The starting design was an antibody Fv set against a DUF2794 domain-containing protein from Alphaproteobacteria. It sat along a helical stretch of the target, which it held mainly through CDR-H2 and CDR-H3.

Target: MSDVLSFDDHPPARPVLANRPGRDLATIFFDRRELRLILDIYGYMVARGEWRDYAIGQHRDSCTFAVFRRTADGALYRIRKEPALANRQGAYSVVSASGQVLKRGRELAQVLKVFDKKRLRVVD

Starting design: VH: QVQLVQSGAEVKKPGASVKVSCKASGYIFDSYDINWVRQAPGQGLEWMGDILTKFGLAQYDKKFQGRVTMTRDTSISTAYMELSRLRSDDTAVYYCAREKTLGRIHRGMDVWGQGTTVTVSS VL: DIQMTQSPSFLSASVGDRVTITCRASQGISKNLAWYQQKPEKAPKRLIYAASNLSSGVPSRFSGSGSGTEFTLTISSLQPEDFATYYCQQSYDDSYTFGQGTKLEIK

Modelled complex:
């Protein structure tokens, strides 16, 4: 039985105190609407056999939803929220396994469309 | 067998609160979300909100914002809906219903609880 | 909010008839539409999901069609047990809405 690992782009980005038991503040997380959008694409990709698991990483200035085919192979993609960029290039991005930003923007729904172009055959 | 079993009927006075429970069995609780829907006597179905069971994050229809709270306890596979400052027009049958979130087409609510009658009278 | 308008609000038909109920959305919802049947004093039962897919255990005389803004539920040969109220429901946006219902009486 293997645990789902927390996957940081920049470990250890969090302060040492962030690992203390009972800490529940000062970290970025997705809100209800953001999680719905992510879970919709996640469920679609799992049904296609493309993705098998996920992990959520929380950092001082960002959070990520990392998706995997196999945990031993590392994350295929990271869906990232960086609130500090909300009024600039946009808070949301999709990052490849190599660390390349594939799409960034202010609207998560639009950024997630990066996954639409890869579908060839879909059986509902 | 998959089922949702709700708490029993409630009689309340105006101004009180009610908390309805919805216990799930026969499936992995946090793989489905829980919706709450009510129906006043002789009326249609009215969606109140939902909760993402895996994350404990809820959303509410504007009609109920500020009066409703939806929560869950994954350790006992149970969802809750609490409605406060009750009025006589809150008299209704309250249903919980599960919904699996797969793909970009949402499939609606495939399993419903039996309903909980809440009567608000002075 | 997306408004869902059903027609007719009330329908009376005979056993064996073909019955059609329509549902119109105030904006495009793709195939994010479900149909429910509700009998008196019982919880709703999902008949159709994603506009046209028959739910498990639902008789094949029920069918759904449509996409975008116009949707139809059809009962090909009405049976006595189909006396019920029928609701459509959109699941396109975060705040779900039901149609007002169609009460079907069998004569």
């Amino acid at each position: 039985m293997s645990d789902v690992l927390s996957f940081d782009d920049h470990p250890p980005a969090r302060p040492v105190l962030a690992n203390r038991p009972g800490r529940d503040l000062a970290t970025i997380f997705f809100d209800r609407r953001e999680l719905r959008l992510i879970l919709d694409i996640y469920g679609y990709m799992v049904a296609r056999g493309e993705w098998r698991d996920y992990a959520i990483g929380q950092h001082r200035d960002s959070c990520t939803f990392a998706v995997f085919r196999r945990t031993a192979d590392g994350a295929l993609y990271r869906i990232r929220k960086e609130p500090a960029l909300a009024n600039r290039q946009g808070a949301y991005s999709v990052v490849s396994a190599s660390g390349q930003v594939l799409k960034r923007g202010r609207e998560l729904a639009q950024v997630l469309k990066v996954f639409d172009k890869k579908r060839l055959r879909v059986v509902d | 067998q998959v089922q949702l079993v709700q708490s029993g009927a409630e009689v309340k006075k105006p101004g009180a609160s009610v908390k309805v429970s919805c216990k799930a069995s026969g499936y992995i609780f946090d793989s489905y979300d829980i919706n709450w829907v009510r129906q006043a006597p002789g009326q249609g179905l009215e969606w109140m909100g939902d909760i993402l069971t895996k994350f404990g994050l809820a959303q509410y229809d504007k009609k109920f914002q500020g009066r409703v709270t939806m929560t869950r306890d994954t350790s006992i596979s149970t969802a809750y809906m609490e409605l406060s400052r009750l009025r006589s027009d809150d008299t209704a049958v309250y249903y919980c219903a599960r919904e699996k979130t797969l793909g970009r087409i949402h499939r609606g609510m495939d399993v419903w609880g039996q309903g909980t009658t809440v009567t608000v009278s002075s | 909010d997306i408004q869902m308008t059903q027609s007719p609000s009330f329908l009376s038909a005979s056993v064996g008839d073909r019955v059609t109920i329509t549902c119109r959305a105030s904006q495009g919802i793709s195939k994010n539409l479900a149909w429910y049947q509700q009998k008196p004093e019982k919880a709703p039962k999902r008949l159709i999901y994603a506009a046209s897919n028959l739910s498990s255990g639902v008789p094949s005389r029920f069918s759904g069609s449509g996409s975008g803004t116009e949707f139809t539920l059809t009962i090909s040969s009405l049976q006595p047990e189909d006396f019920a109220t029928y609701y459509c429901q959109q699941s396109y946006d975060d705040s779900y809405t039901f149609g007002q219902g169609t009460k079907l009486e069998i004569k």

Nothing was measured experimentally; the structures and binding effects were all computational predictions. Numbering is sequential along each chain and follows no antibody scheme.

In CDR-H2, VH D50 formed a salt bridge with target R32, while VH L52, L57 and Q59 lay against the same arginine. VH F55 covered a hydrophobic patch of target F29, L35, L39 and I56. In CDR-H3, VH H106 hydrogen-bonded to target D40, and VH R104 paired with target D116, close to the like charge of R119. VL D94 added a salt bridge to target R33.

Introducing VH E99A + VH G103F + VL S95T gave a steep decline in predicted binding. VH E99 and VL S95 had made no lasting target contact, whereas VH G103 had grazed target D40, G43 and Y44. A phenyl ring may have been too bulky so near the helix, but the variant could not be placed reliably, and the blame could not be divided.

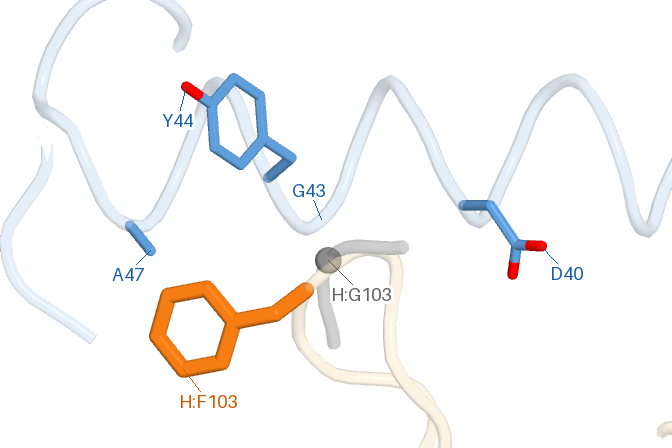
VH G103F laid onto the earlier pose near target D40, G43 and Y44, with the old residue gray, the new orange and the target blue. Dashes in these pictures mark polar contacts in a single prediction; a bond that most other predictions lack is treated as absent in the text.

The model suggested that VH L52D + VH L57Q left affinity far lower than before. VH L52 had rested against target R32 and L35, and VH L57 against target F29 and R32. No dependable binding mode emerged, plausibly because polar replacements were poor partners for this largely nonpolar surface, even with an arginine nearby.

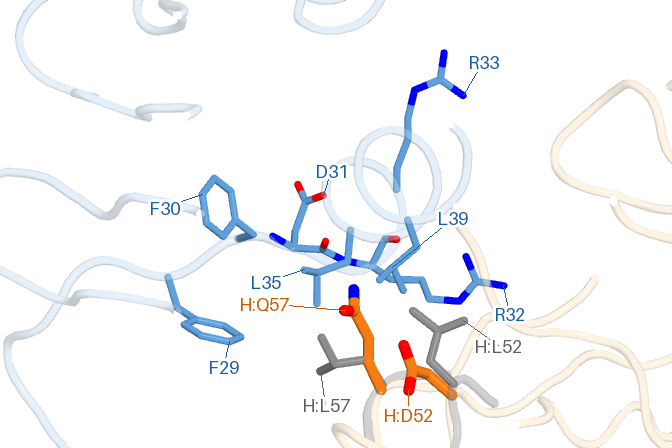
VH L52D + VH L57Q laid onto the earlier pose beside target F29, R32 and L35.

Taken as a whole, the VH T101L + VH G103Y variant was predicted to bind much less tightly than the parent sequence, still the starting design. VH T101 had only brushed target R36, and the glycine beside the helix had again become aromatic. Crowding was a reasonable suspicion, though the complex was too uncertain to confirm it.

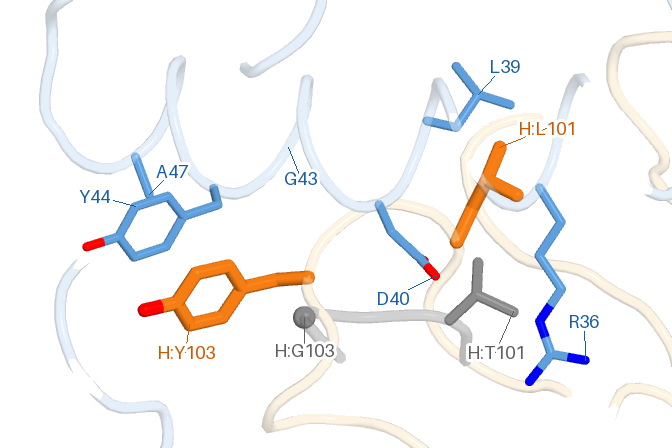
VH T101L + VH G103Y with target R36, L39, D40 and G43.

With VH F55M + VH R104Q + VH H106N, the binder was expected to bind far less avidly. These mutations replaced the ring over the hydrophobic patch, the charge that paired with target D116 and the histidine bonded to target D40. Any of those changes could have mattered, and no convincing arrangement remained to inspect.

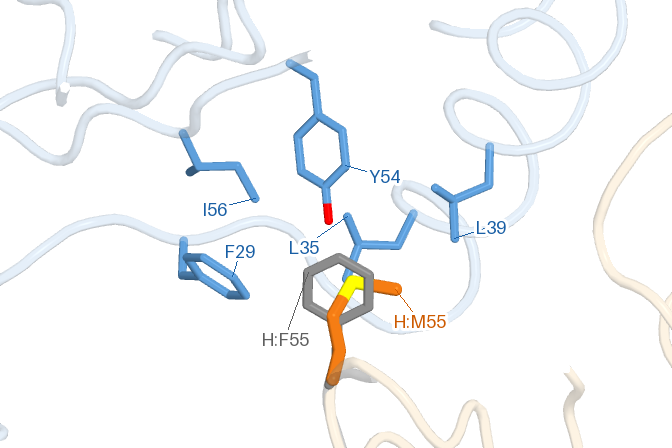
VH F55M laid onto the earlier pose among target F29, L35, L39 and I56.

With VH I28T + VH S31N + VH K100F, predicted affinity rose, and this variant became the parent sequence. Neither CDR-H1 position engaged the target steadily before or after. VH F100 lightly touched target F7, where the lysine had had no regular partner, and the pose shifted so that VH L102 settled against target L39 and G43. The added nonpolar contact probably helped, although no mutation was tested alone.

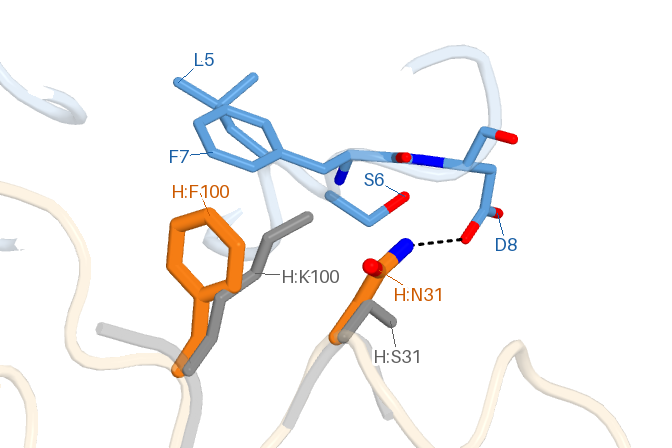
VH K100F + VH S31N near target L5, S6, F7 and D8, with the old binder laid onto the new pose.

The model output for VH R98G + VH R107K + VL D94T was severely impaired binding, with no trustworthy placement. Threonine could not retain the salt bridge from VL D94 to target R33. VH R107 had only skimmed target L5, and VH R98 had lacked a steady contact, though glycine there might have loosened the base of CDR-H3.

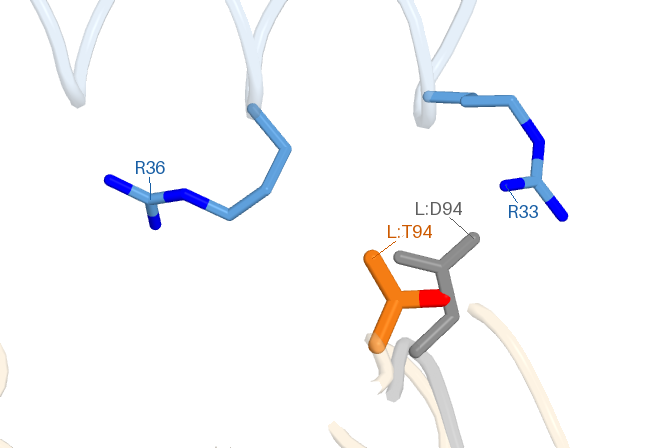
VL D94T laid onto the earlier pose beside target R33 and R36.

Introducing VH D50N + VH F100P brought a large drop in computed binding. Asparagine removed the charge facing target R32, while proline took away the ring near target F7 and would have constrained the loop backbone. Either could explain why the Fv found no well-defined position.

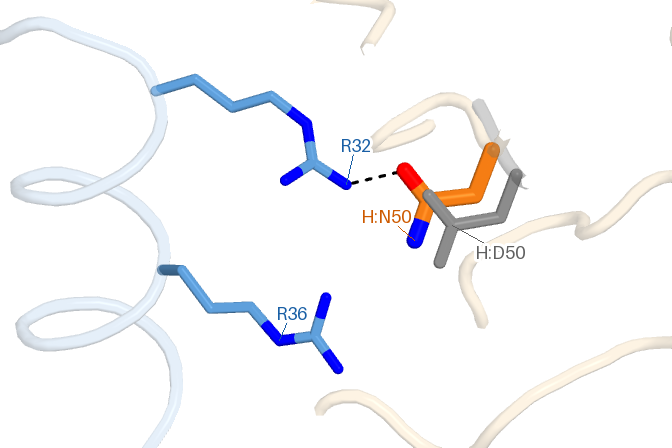
VH D50N with target R32 and R36.

The model suggested that VH L52D + VL N53L left affinity far below that of the parent sequence. VL N53 had scarcely reached target M1, whereas VH L52 had lain against target R32 and L35. The new geometry was unresolved, but a second loss involving aspartate hinted that VH position 52 needed a nonpolar side chain.

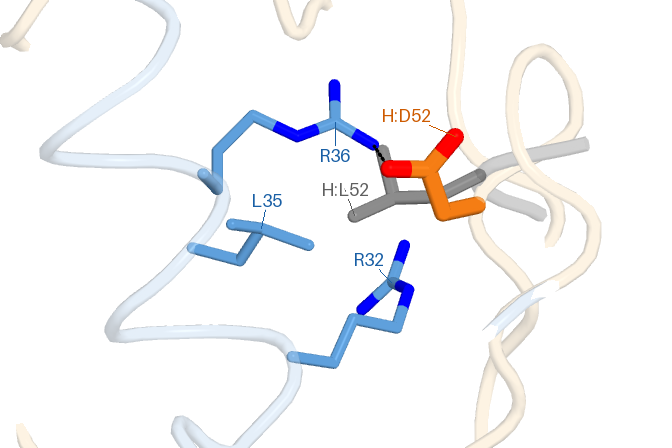
VH L52D with target R32, L35 and R36.

Taken together, VH G103N + VL K31N gave a variant predicted to bind less tightly than the parent sequence. VH G103 had by then formed a main-chain hydrogen bond with target D40; asparagine made only glancing contact with target L39, D40 and G43. The pose moved, VH R104 lost its salt bridge to target D116, and VH H106 lost its packing with target R36 and its hydrogen bond to D40. VL position 31 had no steady contact either way, making the glycine substitution the likelier cause.

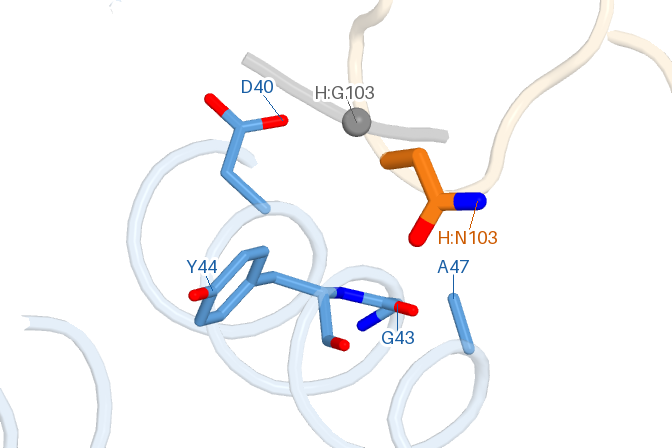
VH G103N near target D40, G43 and Y44, with the old binder laid onto the new pose.

With VH N31V + VL S55P, the binder was expected to hold the target less avidly. Neither position made a persistent contact before or after. The pose shifted and the hydrogen bond from VH H106 to target D40 disappeared, but the local contacts did not explain why.

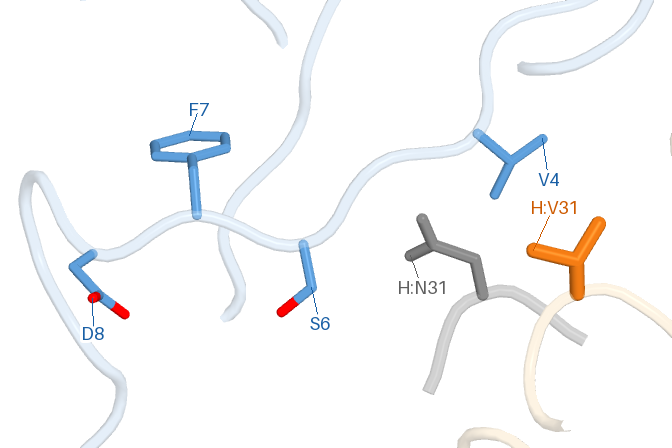
VH N31V with target V4, S6, F7 and D8.

With VH T28Y + VH D30E + VH Q59E, modelled affinity fell. VH Y28 gained a faint touch on target D9 and H10, VH E30 remained unengaged, and VH E59 leaned on target R32 as the glutamine had, without gaining a salt bridge. The Fv shifted and VH L102 lost its packing against target G43, which may have contributed.

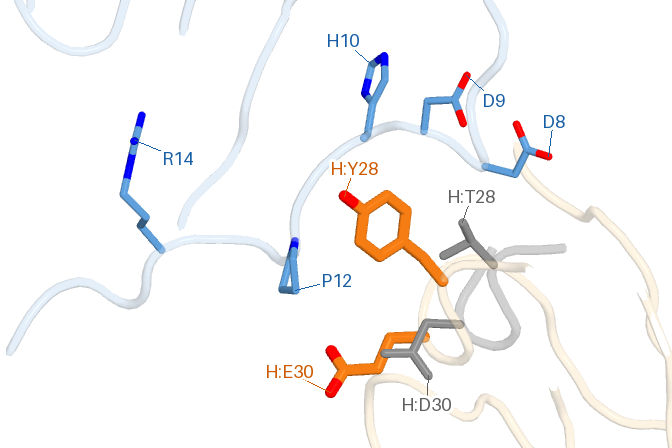
VH T28Y + VH D30E near target D8, D9, H10 and P12.

For VH L52M + VH K54R, the model returned improved binding, and both mutations were carried forward. In a shifted pose, methionine kept the leucine's contacts with target R32 and L35 and also reached R36, as might suit a longer, flexible nonpolar chain. VH K54 had grazed target A13 and Y54; arginine lightly met target H10, P12 and Y54. The two contributions could not be separated.

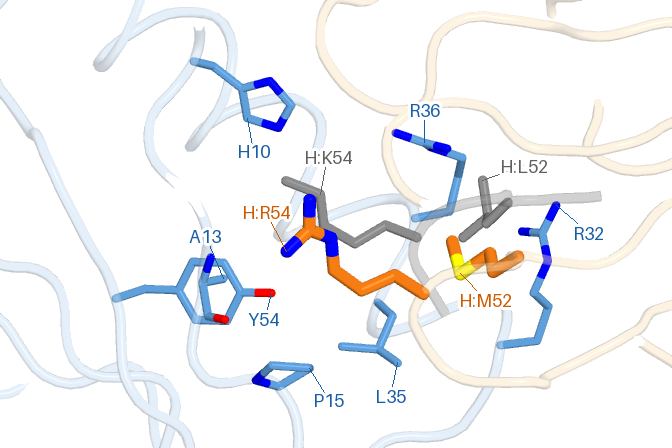
VH L52M + VH K54R with target H10, R32, L35, R36 and Y54.

Introducing VH T101L + VH L102Y improved predicted binding, making this the new parent sequence. VH L101 retained the backbone hydrogen bond to target R36 and added packing against L39. VH L102 had contacted target L39, Y42 and G43; tyrosine nestled among target F7, L39, Y42 and Y54 and hydrogen-bonded to Y54, so both ring and hydroxyl appeared to suit this aromatic pocket. Backbone hydrogen bonds also formed from VH L57 to target R32 and from VH G103 to target L39. VH T101L had earlier fared badly alongside VH G103Y, which now pointed toward that partner, although the background differed.

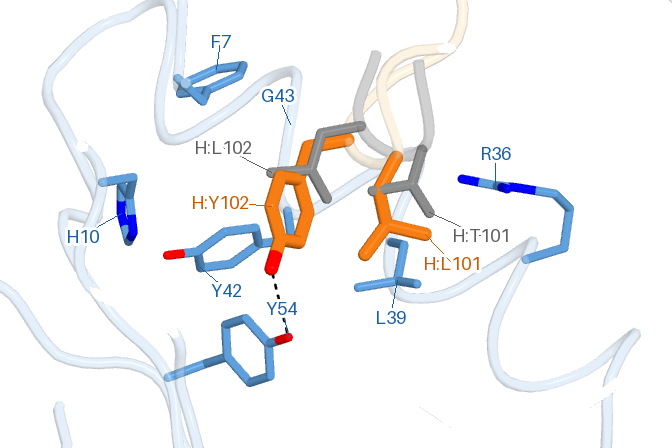
VH T101L + VH L102Y among target F7, R36, L39, Y42 and Y54.

The model suggested that VH G103Y + VH H106L left affinity lower than before. Tyrosine lay against target G43, Y44 and A47 but gave up the glycine's main-chain hydrogen bond with target L39. VH position 106 lost a marginal contact with target L5. The extra packing apparently did not repay these losses.

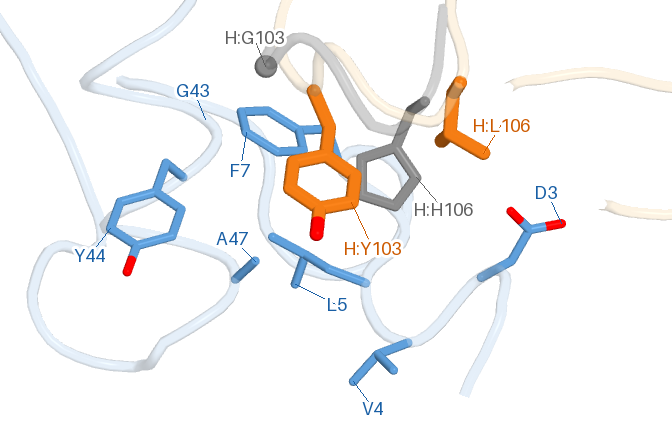
VH G103Y + VH H106L with target L5, G43, Y44 and A47.

The best design therefore carried I28T + S31N + L52M + K54R + K100F + T101L + L102Y, all in VH. It was predicted to bind far better than the start, with a confidently modelled interface.

Final design: VH: QVQLVQSGAEVKKPGASVKVSCKASGYTFDNYDINWVRQAPGQGLEWMGDIMTRFGLAQYDKKFQGRVTMTRDTSISTAYMELSRLRSDDTAVYYCAREFLYGRIHRGMDVWGQGTTVTVSS VL: DIQMTQSPSFLSASVGDRVTITCRASQGISKNLAWYQQKPEKAPKRLIYAASNLSSGVPSRFSGSGSGTEFTLTISSLQPEDFATYYCQQSYDDSYTFGQGTKLEIK

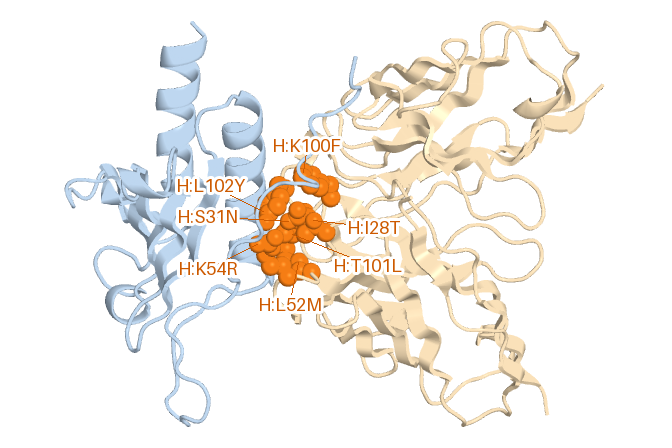
The whole final complex, with the target pale blue, the binder pale orange and the side chains changed from the start as orange spheres.

The predictions favored a binder that matched the charges of the target helix and covered the nonpolar surface beside them. Acidic VH D50 and D33 paired with target R32 and R36 respectively, while basic VH R104 and R107 paired with target D40, although VH R107 also sat near the like charge of target R36. CDR-H2 did best with hydrophobic residues at VH 52, 55 and 57, and VH R54 ended up hydrogen-bonded to target Y54. In CDR-H3, the preferred set was an aromatic at VH 100 for target F7, leucine at VH 101 for target L39, tyrosine at VH 102 for the aromatic pocket, and glycine at VH 103, probably to let the backbone approach the helix.

Although each was tested only alongside other mutations, the predictions argued against enlarging VH G103, placing aspartate at VH 52, or neutralizing the acids that had paired with target R32 and R33.